Scientist: A helical tryptophan stands out in this site on a bacterial YCII-related domain-containing protein, and the binder is a nanobody.

The target sequence is: MANYVLIYNDGKLPKTDAENEVIMAAWVKWFGDIGAALIDAGNPFGKSTAVATDGTVQAGAPSGLTGYTILSADSLDAATAWAKNCPHLSSGGIVEVYETLQVM

The starting nanobody is: EVQLVESGGGLVQPGGSLTLSCAASGFIDGILYTAWYRQAPGKKRELVAGIILARIKYYADSVKGRFTISRDNAKNSVYLQMNSLRAEDTAVYYCAALRANPRGGSLFRFYWGQGTLVTVSS

Co-folded model of the target and the binder:
């Protein structure tokens, strides 16, 4: 049992209010299916910067990540199975899945 | 903060019926999802029935046709009518709500009740 971070990239915004309702219902259902395993439903990311080793600051992180969700799962495969049903994929987005390690 | 309180659990014979109630209080504006989950001994908590955006109902396959979820907006309450109960329905039943978070942090937050025990036994 570990916490997994789902990291979002890309994806398309809904064009109409009707599309937005369908997408919202899909997210709510997906979170409901995860249920007690949902640690943090997450947020879309806003503005970003990147800081280099020399202290240089660039506007906009080059990774272009757009949001996150945190869930608990028995394995990376189980977390990936949840990610396969993530509505972000239906919006043309990419979902990356990372195991967090408990180091303390 | 949302508080959820379940009631209506008890001992019932196979084929019997029970109605579970869940009363919601506190900051209930922005609830997008209300649901019943259950946890049998030695099993993970599983979804039983849910109401999405106050209108879209869905049910686990194991309870379709036997259970009905409903909502009373005037009483801020959610109900689970359980008919034709079977031994495998024995579990602690939890009311849950997913609310949009009005203050920073997570976009949505789950709230859980304390659970009510349903035992189906002869």
């Amino acid at each position: 049992m570990a916490n997994y971070v789902l990291i979002y990239n890309d994806g398309k915004l809904p064009k109409t209010d009707a599309e937005n309702e369908v997408i919202m219902a899909a997210w709510v259902k997906w979170f409901g299916d995860i249920g007690a395993a949902l640690i943090d439903a997450g947020n879309p990311f806003g503005k970003s910067t990147a800081v280099a080793t020399d202290g240089t600051v660039q506007a906009g992180a080059p990774s272009g990540l757009t949001g996150y969700t945190i869930l608990s799962a028995d394995s990376l495969d189980a977390a990936t199975a949840w990610a396969k049903n993530c509505p972000h994929l239906s919006s043309g987005g990419i979902v990356e899945v990372y195991e967090t390690l408990q180091v303390m | 903060e949302v508080q959820l309180v379940e009631s209506g659990g008890g001992l019932v014979q196979p084929g019997g019926s029970l109605t579970l109630s869940c009363a919601a209080s506190g900051f209930i504006d922005g609830i997008l999802y209300t649901a019943w989950y259950r946890q049998a001994p030695g099993k993970k908590r599983e979804l039983v029935a849910g109401i999405i955006l106050a209108r879209i109902k869905y049910y686990a396959d194991s309870v379709k046709g036997r259970f009905t979820i409903s909502r009373d907006n005037a009483k801020n309450s959610v109900y689970l009518q359980m008919n034709s109960l079977r031994a495998e329905d024995t579990a602690v039943y939890y009311c849950a709500a997913l609310r949009a978070n009005p203050r920073g942090g997570s976009l949505f937050r789950f709230y859980w009740g304390q659970g009510t025990l349903v035992t189906v036994s002869s």

How do they meet?

Colleague: Every structure and outcome here is a model's prediction, and none comes from an assay. Numbering runs sequentially along each chain, without an antibody scheme.

The nanobody's CDR1 and CDR2 lie against a target helix carrying A25, V28, K29 and G32. CDR3 covers the target's M24 and F31 and reaches a loop at D40 to N43. The framework touches the target around G35 and forms a salt bridge with its D74. Each design is compared with the best so far, called the reference.

Scientist: What does L107->E do in the nanobody's CDR3?

Colleague: The design is less likely to bind, by the model. Leucine's backbone hydrogen-bonds to the target's G42 and N43, but with glutamate the nanobody cannot be placed reliably. Glutamate has the same backbone atoms, so its charged side chain is presumably the difficulty.

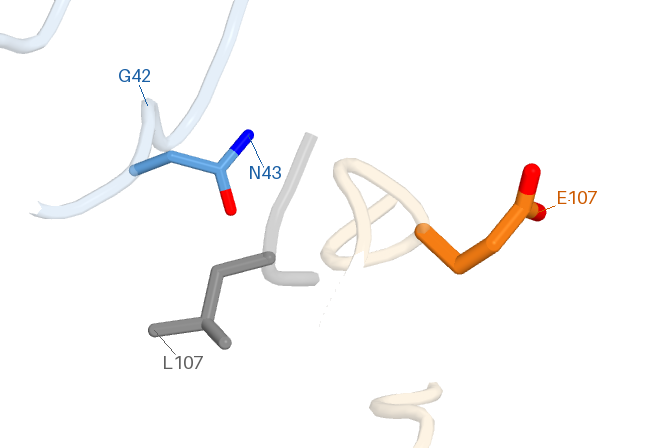
Binder mutation L107->E is laid onto the earlier pose, with the old side chain gray, the new one orange, and target G42 and N43 blue. Dashes in these pictures mark polar contacts in a single prediction; the discussion ignores those that don't recur across predictions.

Scientist: And L107->W at the same position?

Colleague: By the model, this one is more likely to bind, and it becomes the reference. Tryptophan keeps the backbone hydrogen bonds and adds packing against the target's W27, F31, G42, N43 and P44. Its broad ring seems to span helix and loop as leucine cannot. Nearby, the binder's F108 trades contact with target A41 for V28.

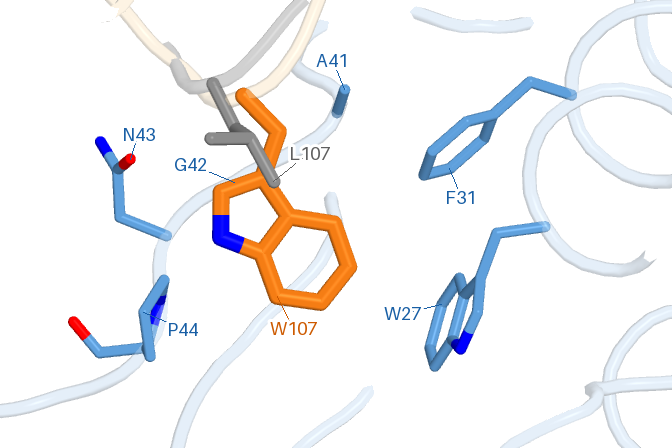
Binder mutation L107->W is shown among target W27, F31, G42, N43 and P44.

Scientist: How does W107->F compare?

Colleague: Binding becomes less likely in the prediction, so tryptophan stays. Phenylalanine preserves the backbone bonds but rests only against the target's N43, losing W27, F31 and P44. An aromatic ring alone is apparently not enough to reach the helix.

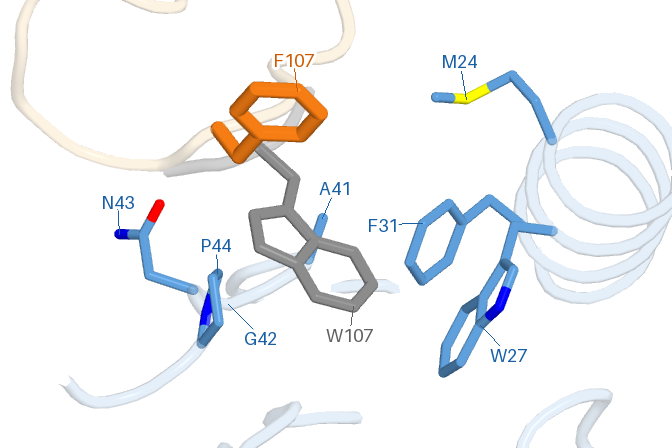
Binder mutation W107->F appears with target W27, F31, N43 and P44.

Scientist: What about L32->V in CDR1?

Colleague: The model finds it more likely to bind, and valine is carried forward alongside W107. Both leucine and valine sit against the target's V28, while the binder's W107 stops packing against target N43. A shorter side chain may fit more easily beside the helix, but the contacts don't explain the gain.

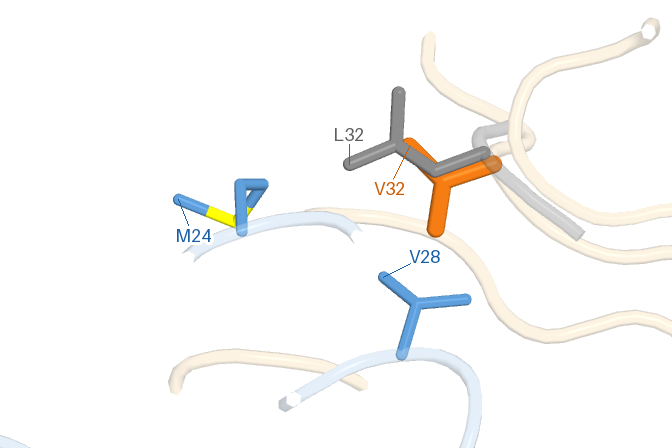
Binder mutation L32->V is shown beside target M24 and V28.

Scientist: In CDR2, what comes of R55->K?

Colleague: The predicted chance of binding is about the same, and the reference keeps arginine. There, arginine only grazes the target's E21, whereas lysine forms a salt bridge with it, and the binder's W107 regains its packing on target N43. Pairing charges means giving up some of their water, which may cancel the benefit.

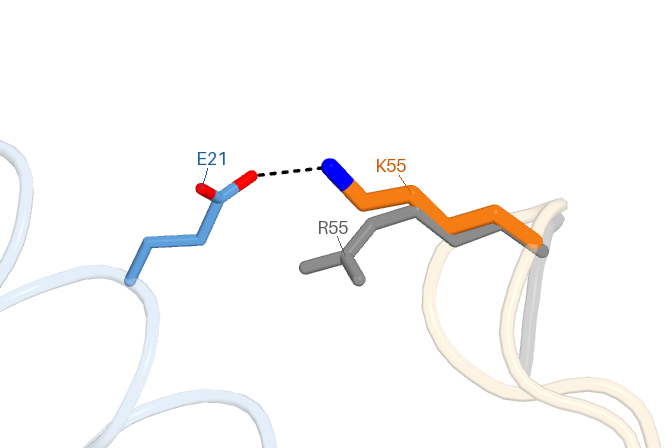
Binder mutation R55->K is drawn with target E21.

Scientist: Back in CDR3, how does S106->Q fare?

Colleague: It is less likely to bind, according to the model. Serine hydrogen-bonds to the target's D40 and to the backbone of A41 and G42, while glutamine merely brushes G42 and N43. The binder's G105 also loses its backbone bond to target N43, although W107 now packs there. Glutamine's polar group probably sits too far out to replace the hydroxyl.

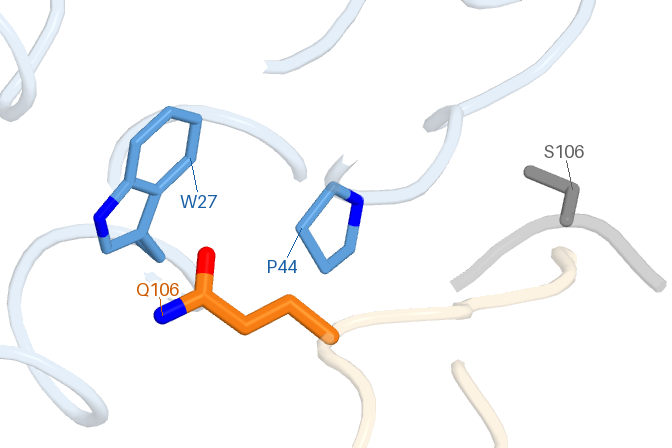
Binder mutation S106->Q is shown near target W27 and P44, with the old binder laid onto the new pose.

Scientist: What happens with F110->N, further along that loop?

Colleague: The model makes that design far less likely to bind. Phenylalanine lies against the target's F31, G35 and L38, and with asparagine no dependable arrangement of the complex emerges. A short, polar amide is presumably a poor cover for this hydrophobic patch.

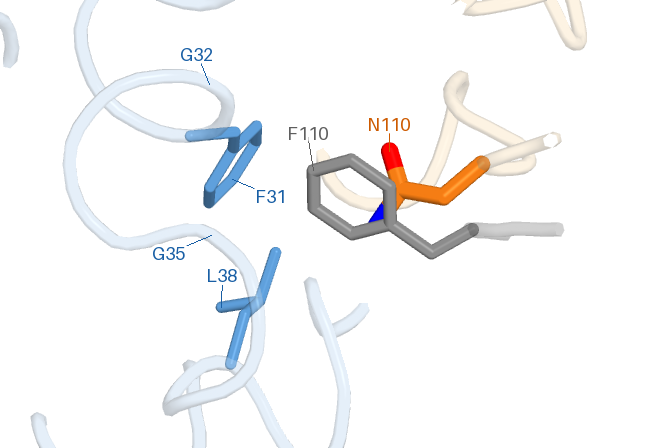
Binder mutation F110->N appears against target F31, G32, G35 and L38.

Scientist: And F108->H, also in CDR3?

Colleague: Predicted binding is much less likely. The reference phenylalanine nestles against the target's M24 and F31, whereas the histidine design has no pose the model trusts. Histidine retains a flat ring but is smaller and more polar, which may suit those nonpolar neighbours badly.

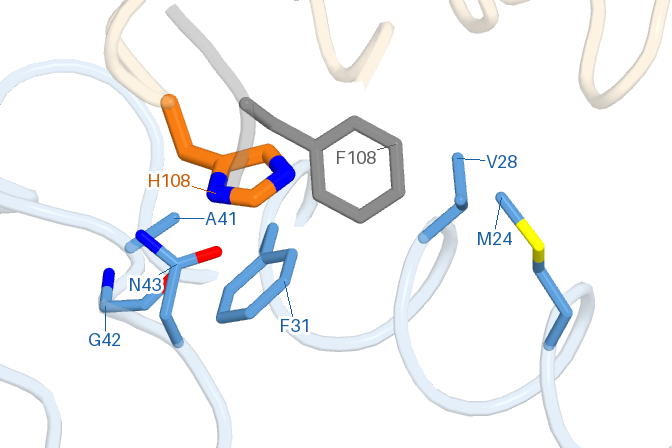
Binder mutation F108->H is shown with target M24, V28, F31 and A41.

Scientist: What does L98->V do near the start of CDR3?

Colleague: It leaves the nanobody far less likely to bind, by the model. Leucine touches the target's F31, and with valine the placement of the binder becomes uncertain. Both are hydrophobic, so shape is the likelier cause: valine is shorter and branches next to the backbone, and may fall short of F31 or disturb the loop.

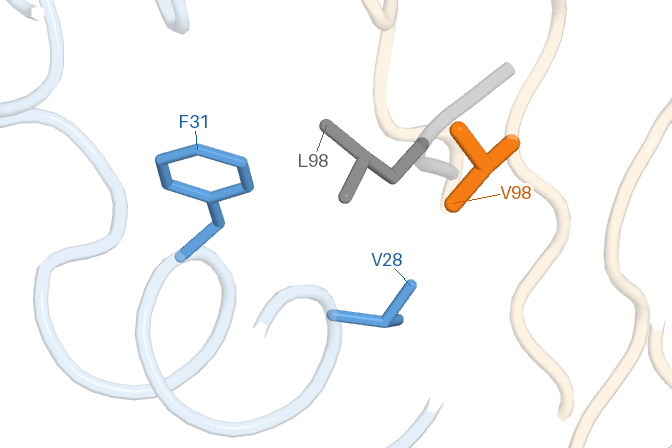
Binder mutation L98->V is drawn beside target V28 and F31.

Scientist: How about I52->M in CDR2?

Colleague: The computed likelihood of binding falls sharply. Isoleucine meets the target's A25, V28 and K29. Methionine keeps V28 and K29 but loses A25, while the binder's W107 picks up target N43 and P44. A compact, branched side chain may fit this helix better than a flexible one, though the contact changes look small for so large a drop.

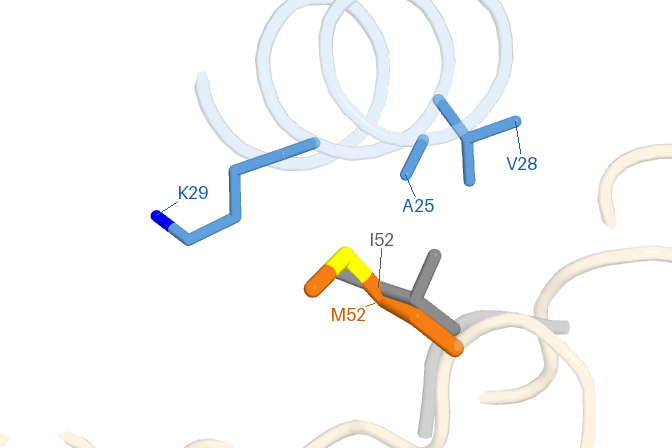
Binder mutation I52->M is shown along target A25, V28 and K29.

Scientist: What is the result of W107->M?

Colleague: The design is predicted to be less likely to bind. In the current reference, tryptophan lies against the target's M24, W27 and F31, with a backbone bond to G42. Methionine keeps that bond and adds one to N43, but the helix packing disappears. Hydrophobicity without the broad ring seems insufficient.

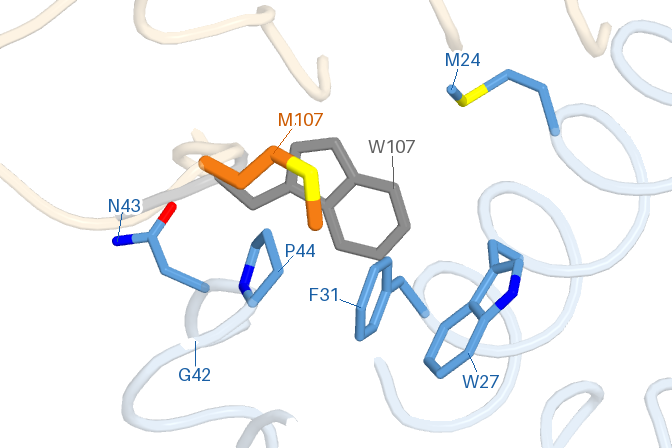
Binder mutation W107->M appears among target M24, W27, F31, G42 and N43.

Scientist: And F110->M?

Colleague: By the model, it is about as likely to bind as the reference, which keeps phenylalanine. Methionine stays against the target's G35 but gives up F31 and L38. Taken with the asparagine result, this suggests that a sizeable nonpolar side chain matters more here than the ring's particular contacts.

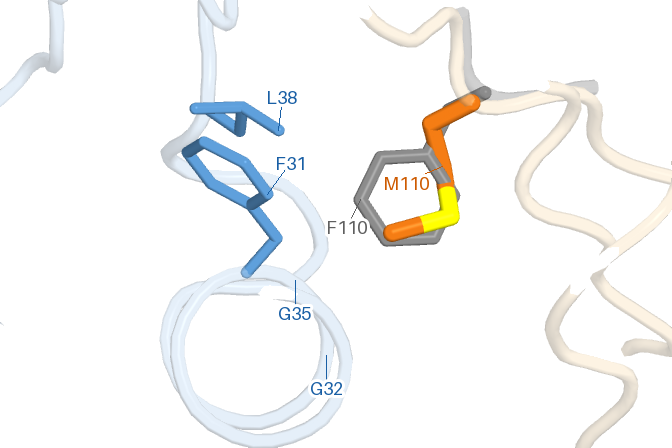
Binder mutation F110->M is drawn with target F31, G32, G35 and L38.

Scientist: Where does W107->K leave the design?

Colleague: Less likely to bind, in the model's estimate. Tryptophan's helix packing and backbone bond give way to glancing contact with the target's D40, G42 and N43. The binder's S106 also loses its bonds to the backbone of target A41 and G42. A flexible, charged side chain seems to miss the hydrophobic surface and unsettle its neighbour too.

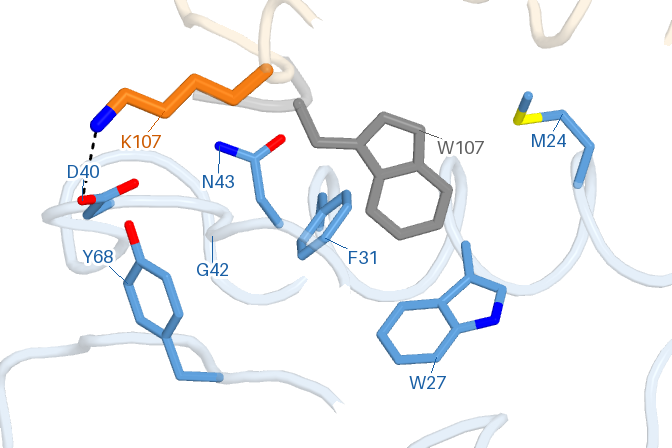
Binder mutation W107->K is shown with target M24, W27, F31, D40, G42 and N43.

Scientist: What follows from S106->A?

Colleague: The mutation lowers the predicted chance of binding. Without the hydroxyl, the bonds to the target's D40, A41 and G42 vanish, and alanine makes no consistent contact, although the binder's W107 gains packing on target N43. Since glutamine also loses, the position appears to need a side chain that is both small and able to hydrogen-bond.

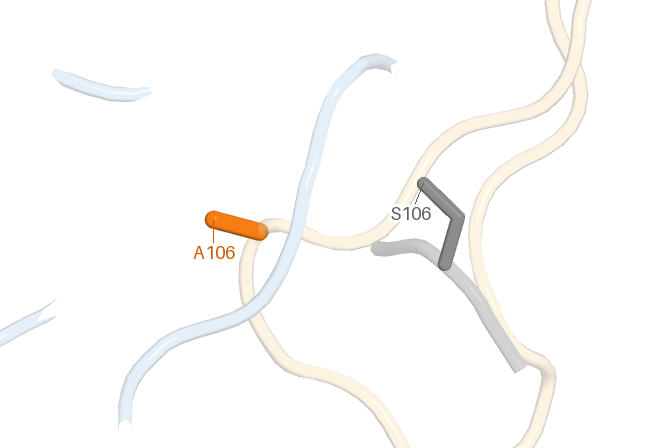
Binder mutation S106->A is shown with the old binder laid onto the new pose and no target residue close enough to draw.

Scientist: Returning to CDR1, what about V32->I?

Colleague: That design is less likely to bind, by the model. Isoleucine touches the target's V28 just as valine does, but the binder's L98 loses contact with target F31. The extra carbon may nudge the neighbouring packing apart, which would fit leucine also trailing valine.

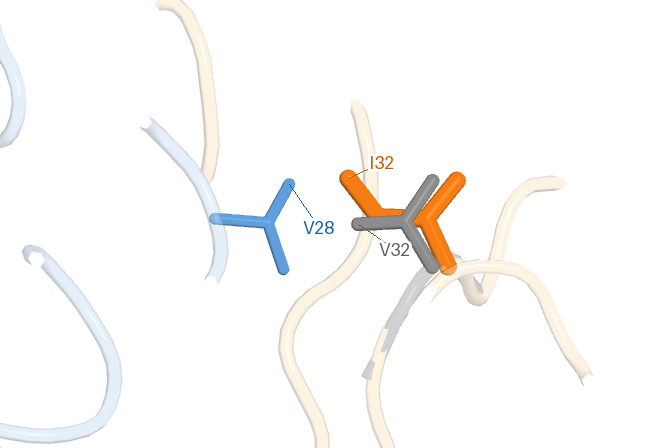
Binder mutation V32->I is drawn beside target V28.

Scientist: And next door, Y33->K?

Colleague: The model judges binding far less likely. Tyrosine rests on the target's V28 and G32, and with lysine the complex has no well-defined pose. Neither of those target residues can balance a positive charge, so holding lysine against them is probably costly.

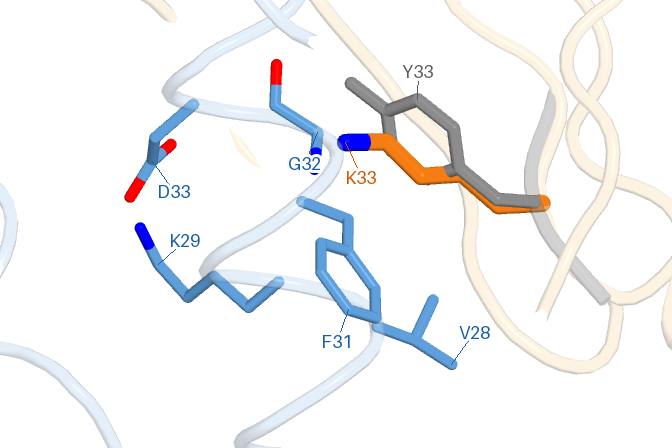
Binder mutation Y33->K is laid onto the earlier pose near target V28, K29, F31, G32 and D33.

Scientist: How does V32->A turn out?

Colleague: The predicted likelihood of binding hardly moves, so valine stays. Alanine only skims the target's V28, where valine makes fuller contact. With valine and alanine both ahead of the larger residues, avoiding bulk seems to matter more here than touching V28.

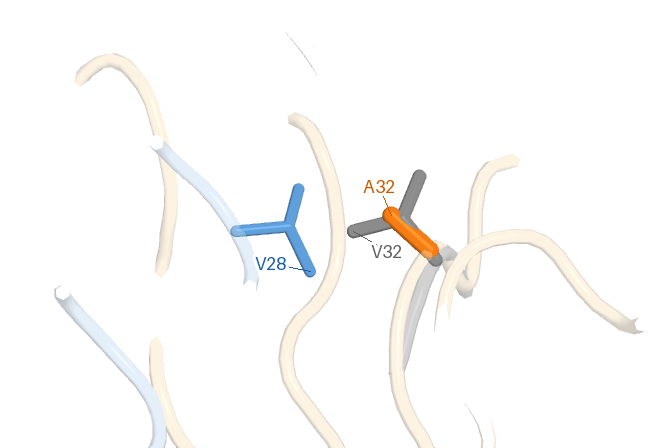
Binder mutation V32->A appears next to target V28.

Scientist: What does W107->F do now that the binder carries V32?

Colleague: On this reference, it is far less likely to bind, by the model. Phenylalanine packs only on the target's N43, giving up M24, W27, F31 and the backbone bond to G42. The binder's G105 loses its bond to target N43, and S106 its bonds to target D40 and A41, while framework R45 gains contact with target A36. This wider loosening may explain why the same mutation costs more than before.

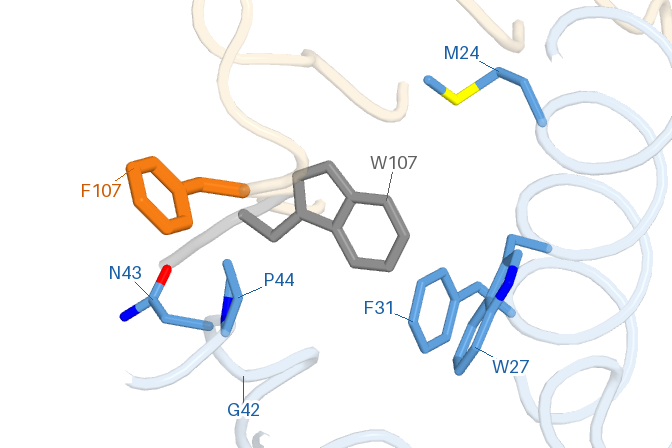
Binder mutation W107->F is shown among target M24, W27, F31, G42 and N43.

Scientist: And Y33->L in CDR1?

Colleague: This design is more likely to bind in the prediction, and it becomes the reference. Leucine makes only faint contact with the target's V28 and G32, where tyrosine packs, so the contacts don't account for the gain. Perhaps a smaller side chain eases crowding, provided it avoids a charge like lysine's.

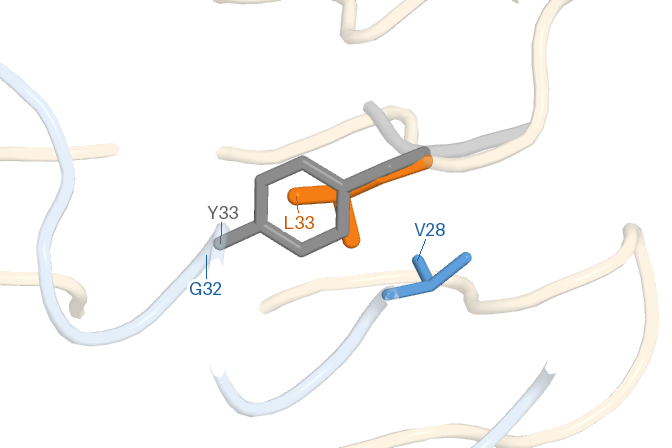
Binder mutation Y33->L is drawn with target V28 and G32.

Scientist: Which design comes out best overall?

Colleague: The one combining L32->V, Y33->L and L107->W. By the model, it is far more likely to bind than the starting nanobody, and its interface is confidently predicted.

Its sequence is: EVQLVESGGGLVQPGGSLTLSCAASGFIDGIVLTAWYRQAPGKKRELVAGIILARIKYYADSVKGRFTISRDNAKNSVYLQMNSLRAEDTAVYYCAALRANPRGGSWFRFYWGQGTLVTVSS

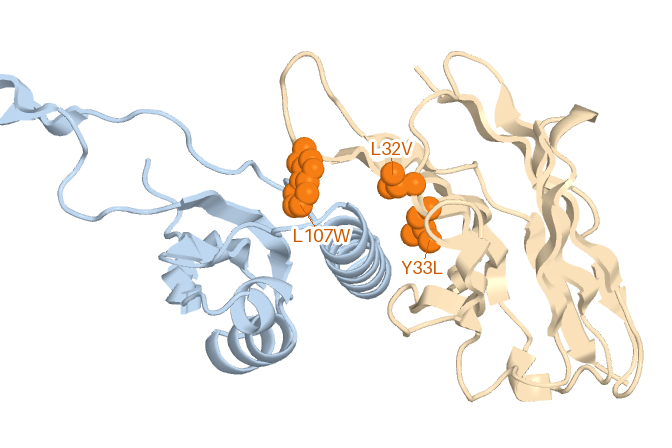
The whole final complex is shown with the target pale blue, the binder pale orange, and side chains that differ from the start as orange spheres.

Scientist: So what does this target want from a binder?

Colleague: The predictions favor a CDR3 that covers the hydrophobic surface around the target's F31 while hydrogen-bonding to its D40 to N43 loop. On the binder, that means tryptophan at 107 to bridge helix and loop, serine's small hydroxyl at 106, phenylalanine at 108 and leucine at 98. Position 110 accepts phenylalanine or methionine.

Along the helix, they favor modest nonpolar side chains on the binder: valine or alanine at 32, leucine at 33 and isoleucine at 52. Arginine and lysine serve about equally at 55. Framework Y37, K44, R45 and W112 also contact the target, though no mutation tests their importance.

The changes to avoid in the binder, by these predictions, are charge at 33 or 107, more polar residues at 108 or 110, and smaller ones at 98 or 107. The same goes for extra bulk at 32, flexible methionine at 52, and loss of the hydroxyl at 106.